# A nanobody against a winged helix-turn-helix regulator

An aromatic tyrosine stood out among the charged and aliphatic residues of one β-strand in the target, a winged helix-turn-helix transcriptional regulator from Actinomycetes.

Target sequence, possibly a single domain: MELERRISTITPKVLTQRLRQLERDGLVARTYHPEVPPRVEYEITDLGRSLVPLFVTLAEWSVNLDKVEQARRDYDTKHQTRGRRP

Starting nanobody: QVQLVESGGGVVQTGDSLMLSCTVSGHLSSNAATGWFRQTPRKQREFVAAIAREENITIYGNSVKGRFTVSRDNAKNMVYLRMNSLKPEDTAVYFCAVNQRDLLEPLVEPLVDYWGQGTQVTVSS

Computed backbone of the complex, before any changes:
């Protein structure tokens, strides 16, 4: 299968990409509705719902991303003092 | 800045249908999704449904699929939730919500960027 051909055909949309990844992982189920106009419908599966507590915990941890970013900047400053500045 | 105004809530009977509307004003990114959450006093906010701004893609929570339909009219800046076959457990405050986040994670917890004020739906048994 031509992965490069598929990639070049698919417009990069964050929501669409996430839903396709979730479908591949069995966390959402996809249904085509032949309505006018046609629509693609997703449903969160029982497996997907079981992961919600994990993602809530990860979301709560995400308040620390500022700290990670600062640590990353501190590291870069110490190791890139020869004229490179953001 | 985005502002959301819900309407259409009310008191109905088990088995009835009801349609909620959300007027969306302000700027939405091309990746935005507008949707609905609901909350009872005893439970955390539950995802109900959402629709993408630019694509005809919808997603539903497990408890409402098959009974609820989300739709949009971008020309009118409206998002709708049609609720069929209502049950007493559907009783809740329903919130319109916008997610503009460009987070990388596929199951990003709904860190909603903007909330409406909510509209009460009460389903009598």
């Amino acid at each position: 299968m031509e992965l490069e051909r598929r990639i070049s055909t698919i417009t990069p949309k964050v929501l669409t990409q996430r839903l396709r990844q979730l479908e591949r992982d069995g966390l959402v189920a996809r249904t085509y509705h032949p309505e006018v106009p046609p629509r693609v419908e997703y449903e969160i599966t029982d497996l997907g719902r079981s992961l919600v507590p994990l993602f809530v915990t990860l979301a709560e941890w995400s308040v620390n991303l500022d700290k990670v970013e600062q640590a990353r900047r501190d590291y870069d400053t110490k190791h890139q003092t020869r004229g490179r500045r953001p | 800045q985005v502002q959301l105004v819900e309407s259409g809530g009310g008191v109905v009977q088990t088995g009835d249908s009801l349609m909620l509307s959300c007027t969306v004003s302000g700027h939405l990114s091309s990746n935005a999704a507008t949707g609905w959450f609901r909350q009872t006093p005893r439970k955390q906010r539950e995802f109900v449904a959402a629709i993408a701004r630019e694509e005809n893609i919808t997603i539903y929570g497990n408890s409402v699929k098959g009974r609820f339909t989300v739709s949009r009219d971008n020309a009118k800046n409206m998002v709708y939730l049609r609720m069929n076959s209502l049950k007493p457990e559907d009783t809740a405050v329903y919130f319109c919500a916008v997610n503009q986040r460009d987070l990388l994670e596929p199951l990003v917890e709904p860190l909603v960027d903007y909330w409406g004020q909510g509209t009460q739906v009460t389903v009598s048994s």

Structures and outcomes alike were computed, not measured, with each effect drawn from a comparison of predicted interfaces. Each mutant was built on and compared with the template, meaning the best design so far. Changed positions belong to the binder, numbered sequentially rather than by an antibody scheme.

## Mutant 1

I to R at position 57, R to E at position 101, L to P at position 103 and L to W at position 107 gave a predicted loss. Neither the start nor this mutant of CDR2 and CDR3 could be placed reliably on the target, so contacts offered no explanation.

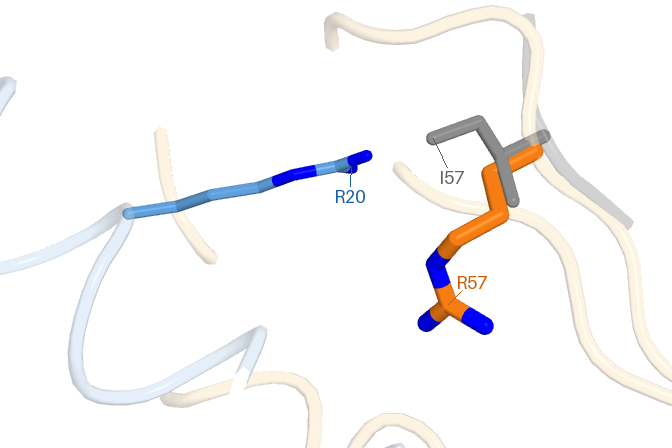
I to R at position 57 near target R20, overlaid in the mutant's pose, with the old side chain gray, the new orange and the target blue. These views use one predicted model apiece and draw its polar contacts as dashes; the text counts only contacts that most of the models share.

## Mutant 2

With E to D at position 55 and T to K at position 58, computed binding went down. CDR2 received a shorter acid and an extra positive charge, but its placement remained uncertain.

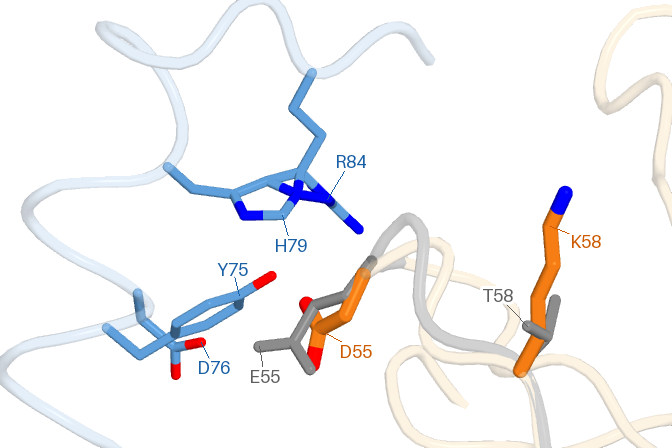
E to D at position 55 and T to K at position 58, overlaid in the mutant's pose near target Y75, D76, H79 and R84.

## Mutant 3

I to E at position 59 in CDR2 and D to E at position 102 in CDR3 were expected to reduce affinity. Again, no dependable complex showed why, and the start remained the template.

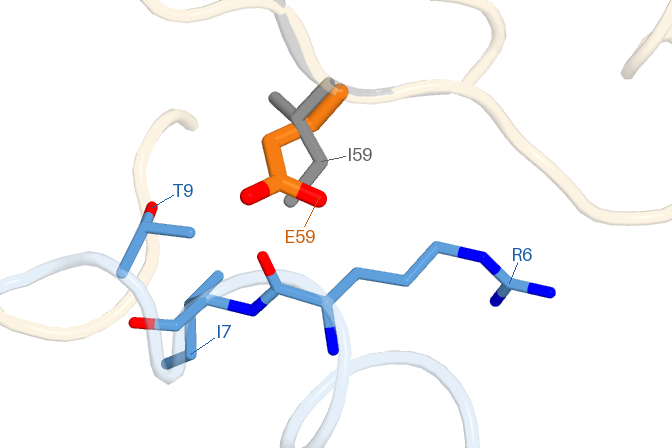
I to E at position 59, overlaid in the mutant's pose near target R6, I7 and T9.

## Mutant 4

E to V at position 55, T to S at position 58, P to I at position 110 and L to F at position 111 gave a predicted gain and became the template.

A well-defined complex emerged. In CDR2, V55 rested against target P12, while S58 formed backbone hydrogen bonds with target V40 and Y42, as paired β-strands do. In CDR3, I110 met target A59 and E60, and F111 also touched that alanine. Nonpolar packing may have steadied the strand pairing, but no single change could be credited.

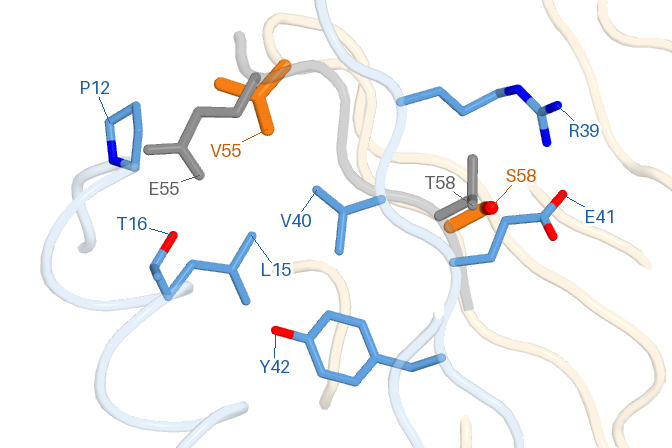
T to S at position 58 and E to V at position 55, with target P12, V40 and Y42.

## Mutant 5

I to L at position 57 and L to Y at position 104 were predicted to diminish binding sharply. I57 had lain against target Y42, and L104 against the target's helical L15, L19 and L22. The mutant had no reliable placement. A bulkier, more polar tyrosine may have suited that leucine cluster poorly, though either change could have been responsible.

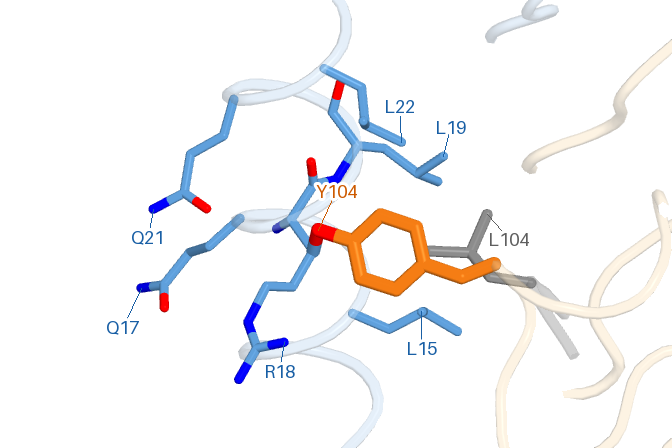
L to Y at position 104, with target L15, L19 and L22.

## Mutant 6

After L to T at position 103 and L to K at position 107, computed binding fell steeply. L103 had contacted target L15, while L107 only grazed target I44. The complex became uncertain, plausibly because polar side chains covered this greasy surface badly.

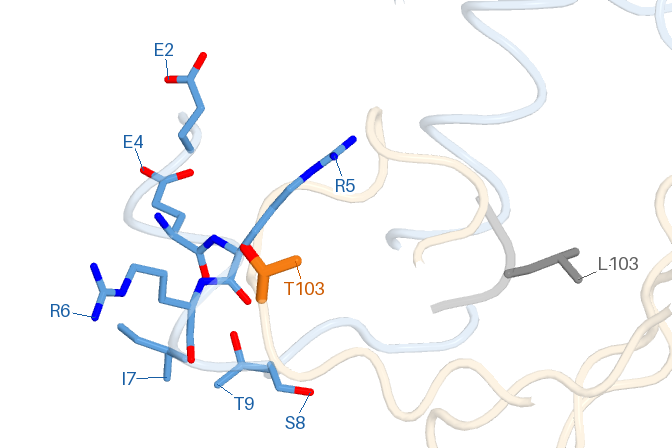
L to T at position 103, overlaid in the template's pose near target R5, R6, I7 and S8.

## Mutant 7

V to T at position 55, S to P at position 58, R to N at position 101 and L to I at position 104 brought a large predicted loss. No clear pose remained. Proline lacks the backbone NH used in strand pairing, making position 58 a suspect, although packing against target P12 and the leucine cluster may also have suffered.

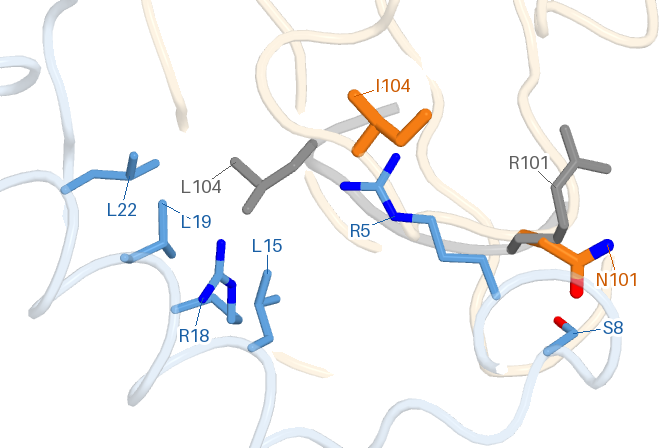
L to I at position 104 and R to N at position 101, overlaid in the template's pose near target S8, L15, L19 and L22.

## Mutant 8

N to W at position 56 and I to F at position 57 were expected to reduce affinity. N56 had leaned on target R39 and bonded to the backbone of target V40, beside the contact between I57 and target Y42. The placement became doubtful, perhaps because the aromatic rings crowded the paired strands.

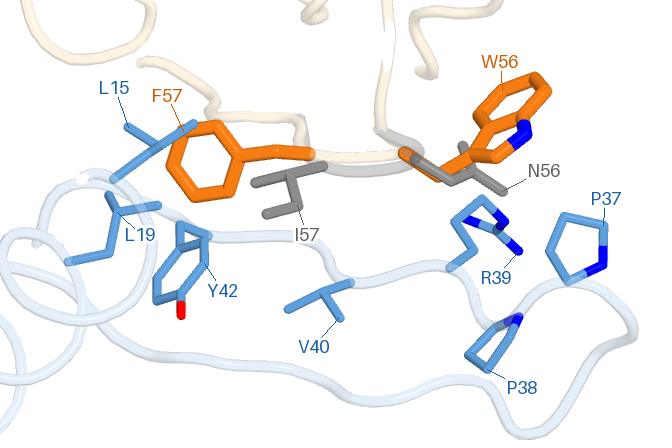
I to F at position 57 and N to W at position 56, overlaid in the template's pose near target R39, V40 and Y42.

## Mutant 9

R to N at position 101 and V to F at position 108 left computed binding about level, and neither was kept. Residue 101 brushed target I10 in both versions. Residue 108 traded target V56 for target L22 and F55, suggesting room for alternative nonpolar contacts.

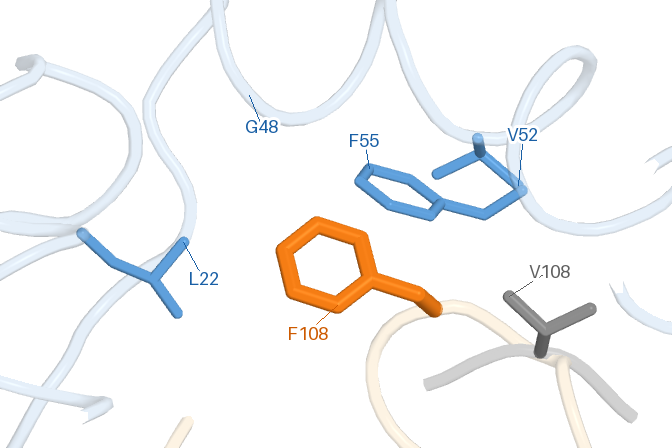
V to F at position 108, overlaid in the mutant's pose near target L22, V52 and F55.

## Mutant 10

I to M at position 57, S to L at position 58, Q to Y at position 100 and F to M at position 111 produced a predicted loss. Q100 had lacked a steady partner, whereas the others had engaged the target's strand or its A59. Without a trustworthy mutant complex, the cause stayed unresolved.

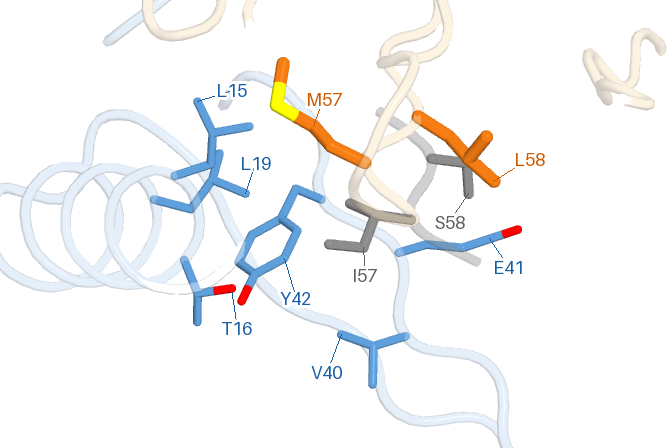
I to M at position 57 and S to L at position 58, with target L19, V40 and Y42.

## Mutant 11

With I to L at position 57 and F to L at position 111, computed binding went down. Their contacts with target Y42 and A59 gave way to an uncertain pose. Leucine at 57 had also featured in mutant 5, hinting that isoleucine's β-branched, strand-favoring shape mattered.

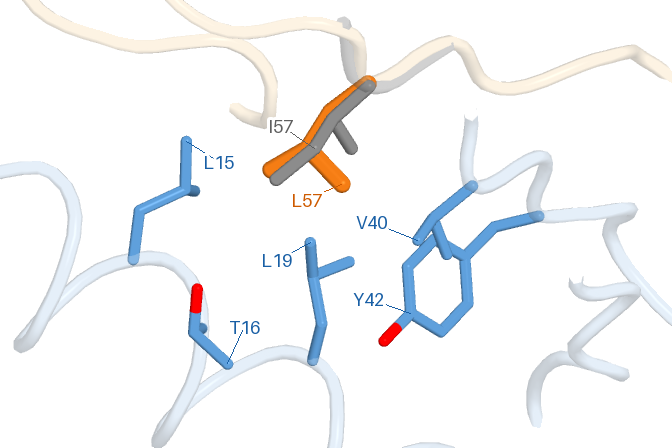
I to L at position 57, with target L15, L19 and Y42.

## Mutant 12

V to E at position 55 and F to L at position 111 made little difference to predicted affinity, so the template stood. E55 still lay against target P12. L111 lost touch with target A59, while N56 gained a hydrogen bond to the backbone of target P37 and contact with target P38. Tolerance of L111 pointed toward position 57 as the problem in mutant 11, unless these new contacts masked a cost.

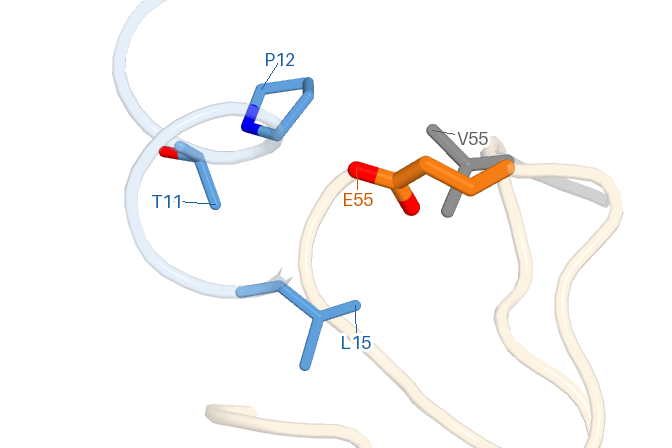
V to E at position 55, with target T11, P12 and L15.

## Mutant 13

D to N at position 102 and P to L at position 106 were predicted to boost binding greatly, and both entered the template.

Unlike the aspartate, N102 settled against target I10. Residue 106 had no steady partner before or after, yet other CDR3 contacts shifted: V108 reached target P53, F111 exchanged target A59 for T57, and E105 came near the like-charged target E60. Removing a charge beside a nonpolar residue, freeing the loop from proline, or both may have improved the fit.

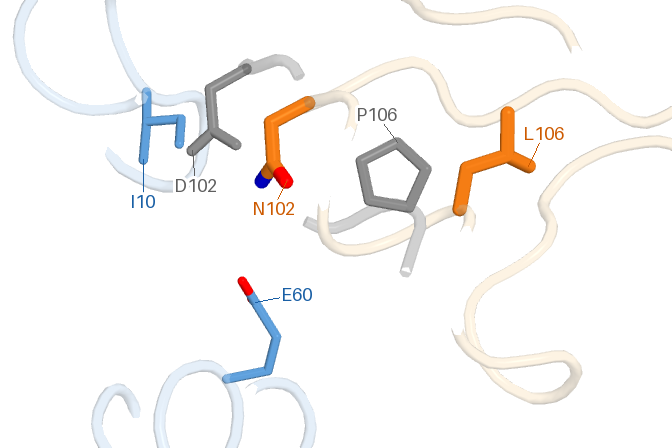
D to N at position 102 and P to L at position 106, with target I10 and E60.

## Mutant 14

N to M at position 31 and V to H at position 108 resulted in a predicted loss. In CDR1, light contact along target T9 to P12 became packing against target T11. H108 kept target V56 but lost target P53, and F111 lost target T57. The more polar histidine may have seated CDR3 less well on that helix.

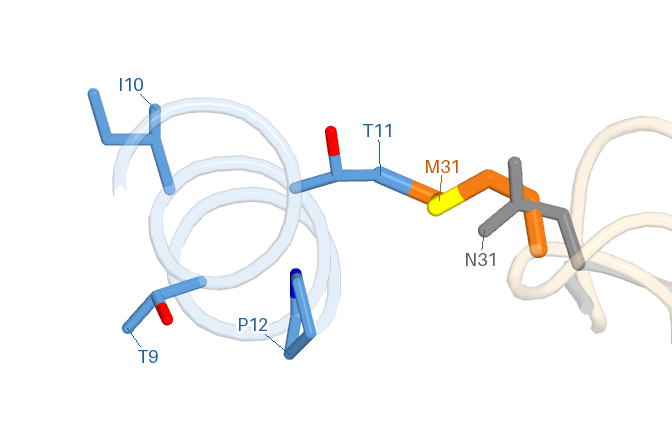
N to M at position 31, with target T9, I10, T11 and P12.

## Mutant 15

N to Y at position 56, I to T at position 59, N to L at position 102 and F to L at position 111 were expected to reduce affinity severely. All had made contacts, including I59 with target Y42 and I44, and F111 with target V56, T57 and E60. Disturbing both loops together may explain why no convincing pose remained.

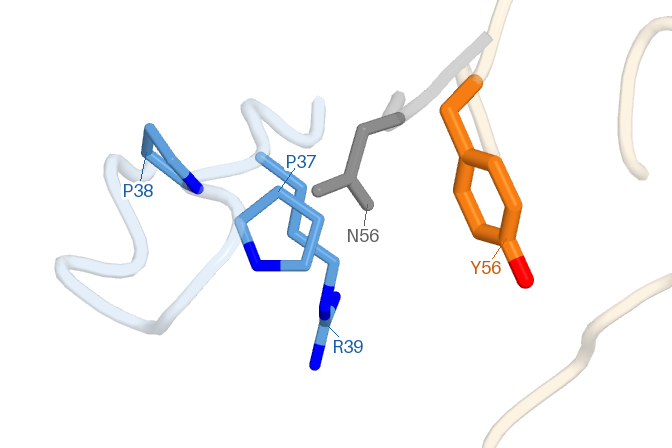
N to Y at position 56, with target P37, P38 and R39.

## Mutant 16

S to K at position 58 and N to Q at position 102 sent computed binding far down. Neither the strand pairing nor the contact with target I10 could be placed reliably. Lysine may have been repelled by target R39, or glutamine may have been too long.

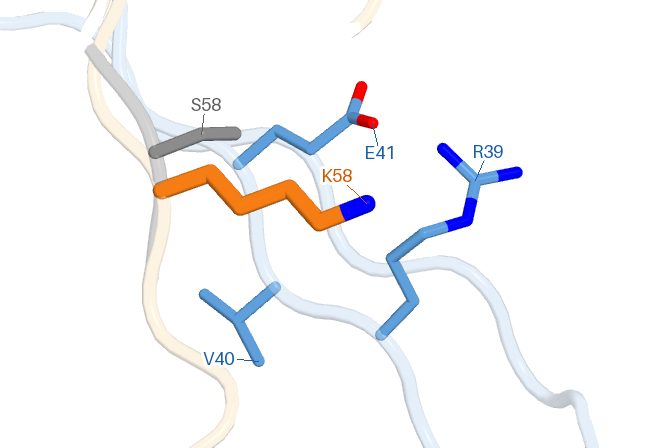
S to K at position 58, with target R39, V40 and E41.

## Mutant 17

S to D at position 29, S to R at position 58, I to V at position 59 and V to D at position 108 were predicted to diminish binding.

Residue 29 stayed out of steady contact, and V59 retained target Y42 and I44. R58 preserved the backbone pairing and lay against target E41 and R39, the latter a like charge. D108 lost target P53 and V56, and F111 lost target T57, although framework N62 gained target D46. Repulsion and poorer helix coverage were both plausible causes.

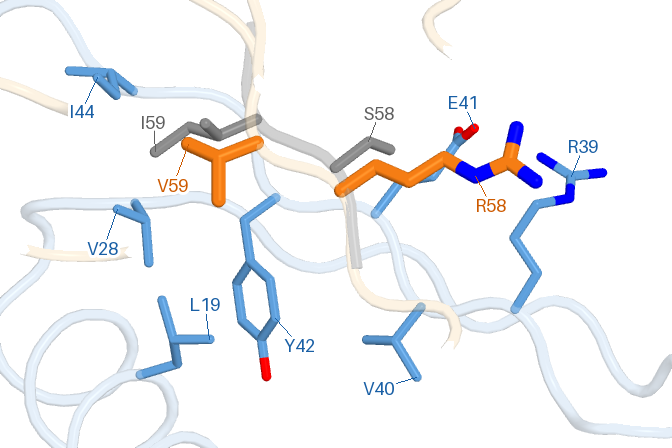
S to R at position 58 and I to V at position 59, with target R39, E41, Y42 and I44.

## Mutant 18

I to N at position 57 and F to L at position 111 led to a large predicted loss. I57 had sat against target L19 and Y42, a nonpolar setting probably ill suited to asparagine. F111 now spanned target V56, T57 and E60, so leucine may have cost more than in mutant 12. The mutant's own pose was unresolved.

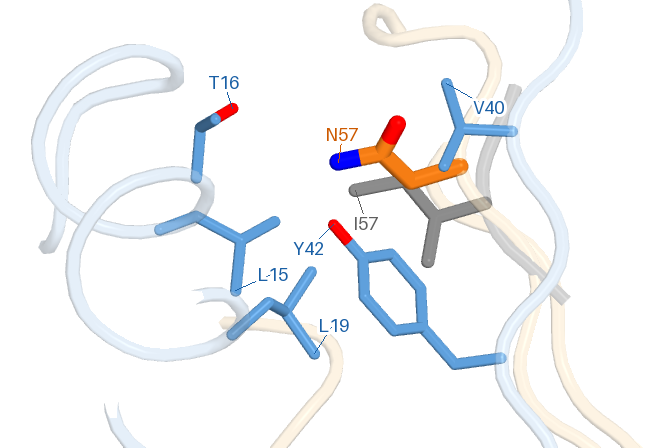
I to N at position 57, with target L15, L19 and Y42.

## Mutant 19

N to S at position 102 and E to S at position 105 were expected to enhance affinity, and both were kept. S102 maintained contact with target I10, which N31 now also pressed against. Where E105 had put a negative charge beside target E60, S105 offered a hydrogen bond, and R101 formed a salt bridge to the same glutamate. Relief of repulsion was a likely explanation, though the changes were not tested separately.

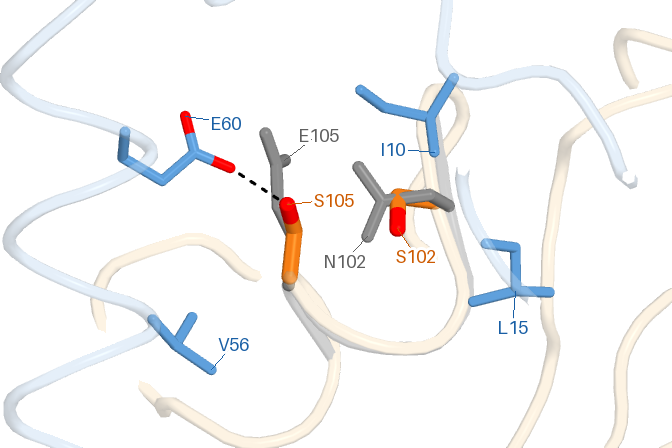
E to S at position 105 and N to S at position 102, with target I10 and E60.

## The resulting design

Mutant 19 was the best overall, with a confidently modelled interface and a large predicted gain over the start. It carried V55, S58, S102, S105, L106, I110 and F111, accumulated through mutants 4, 13 and 19.

Final nanobody: QVQLVESGGGVVQTGDSLMLSCTVSGHLSSNAATGWFRQTPRKQREFVAAIAREVNISIYGNSVKGRFTVSRDNAKNMVYLRMNSLKPEDTAVYFCAVNQRSLLSLLVEIFVDYWGQGTQVTVSS

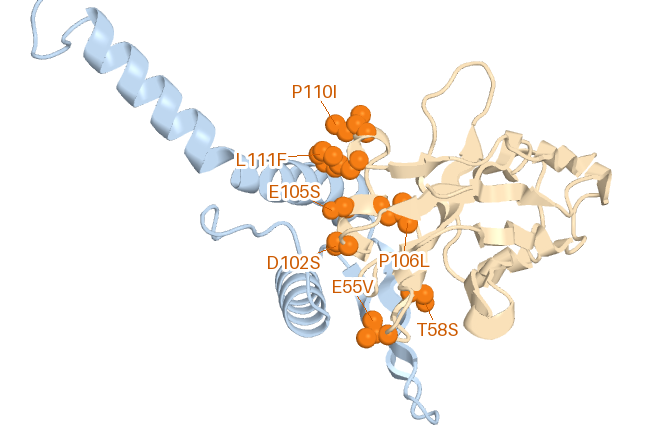
The final complex, with the target pale blue, the binder pale orange and side chains differing from the start as orange spheres.

## What this target wants from a binder

The predictions favored backbone pairing of binder positions 56, 58 and 60 with target V40, Y42 and I44. Isoleucine at 57, a small serine at 58 and an aliphatic residue at 59 suited this strand, supported by framework F47 and N62. Position 55 appeared tolerant.

They also favored nonpolar cover for the helices: leucines at 103 and 104 around target L15 and L19, a hydrophobic residue at 108, and phenylalanine at 111 near target V56 and T57. A small neutral residue at 102 suited target I10, while serine at 105 and arginine at 101 complemented target E60.

Changes to avoid, inferred from combined changes, were replacing I57, aromatics at 56, proline or long side chains at 58, polar residues at 103, 104 or 108, and an acid facing target E60.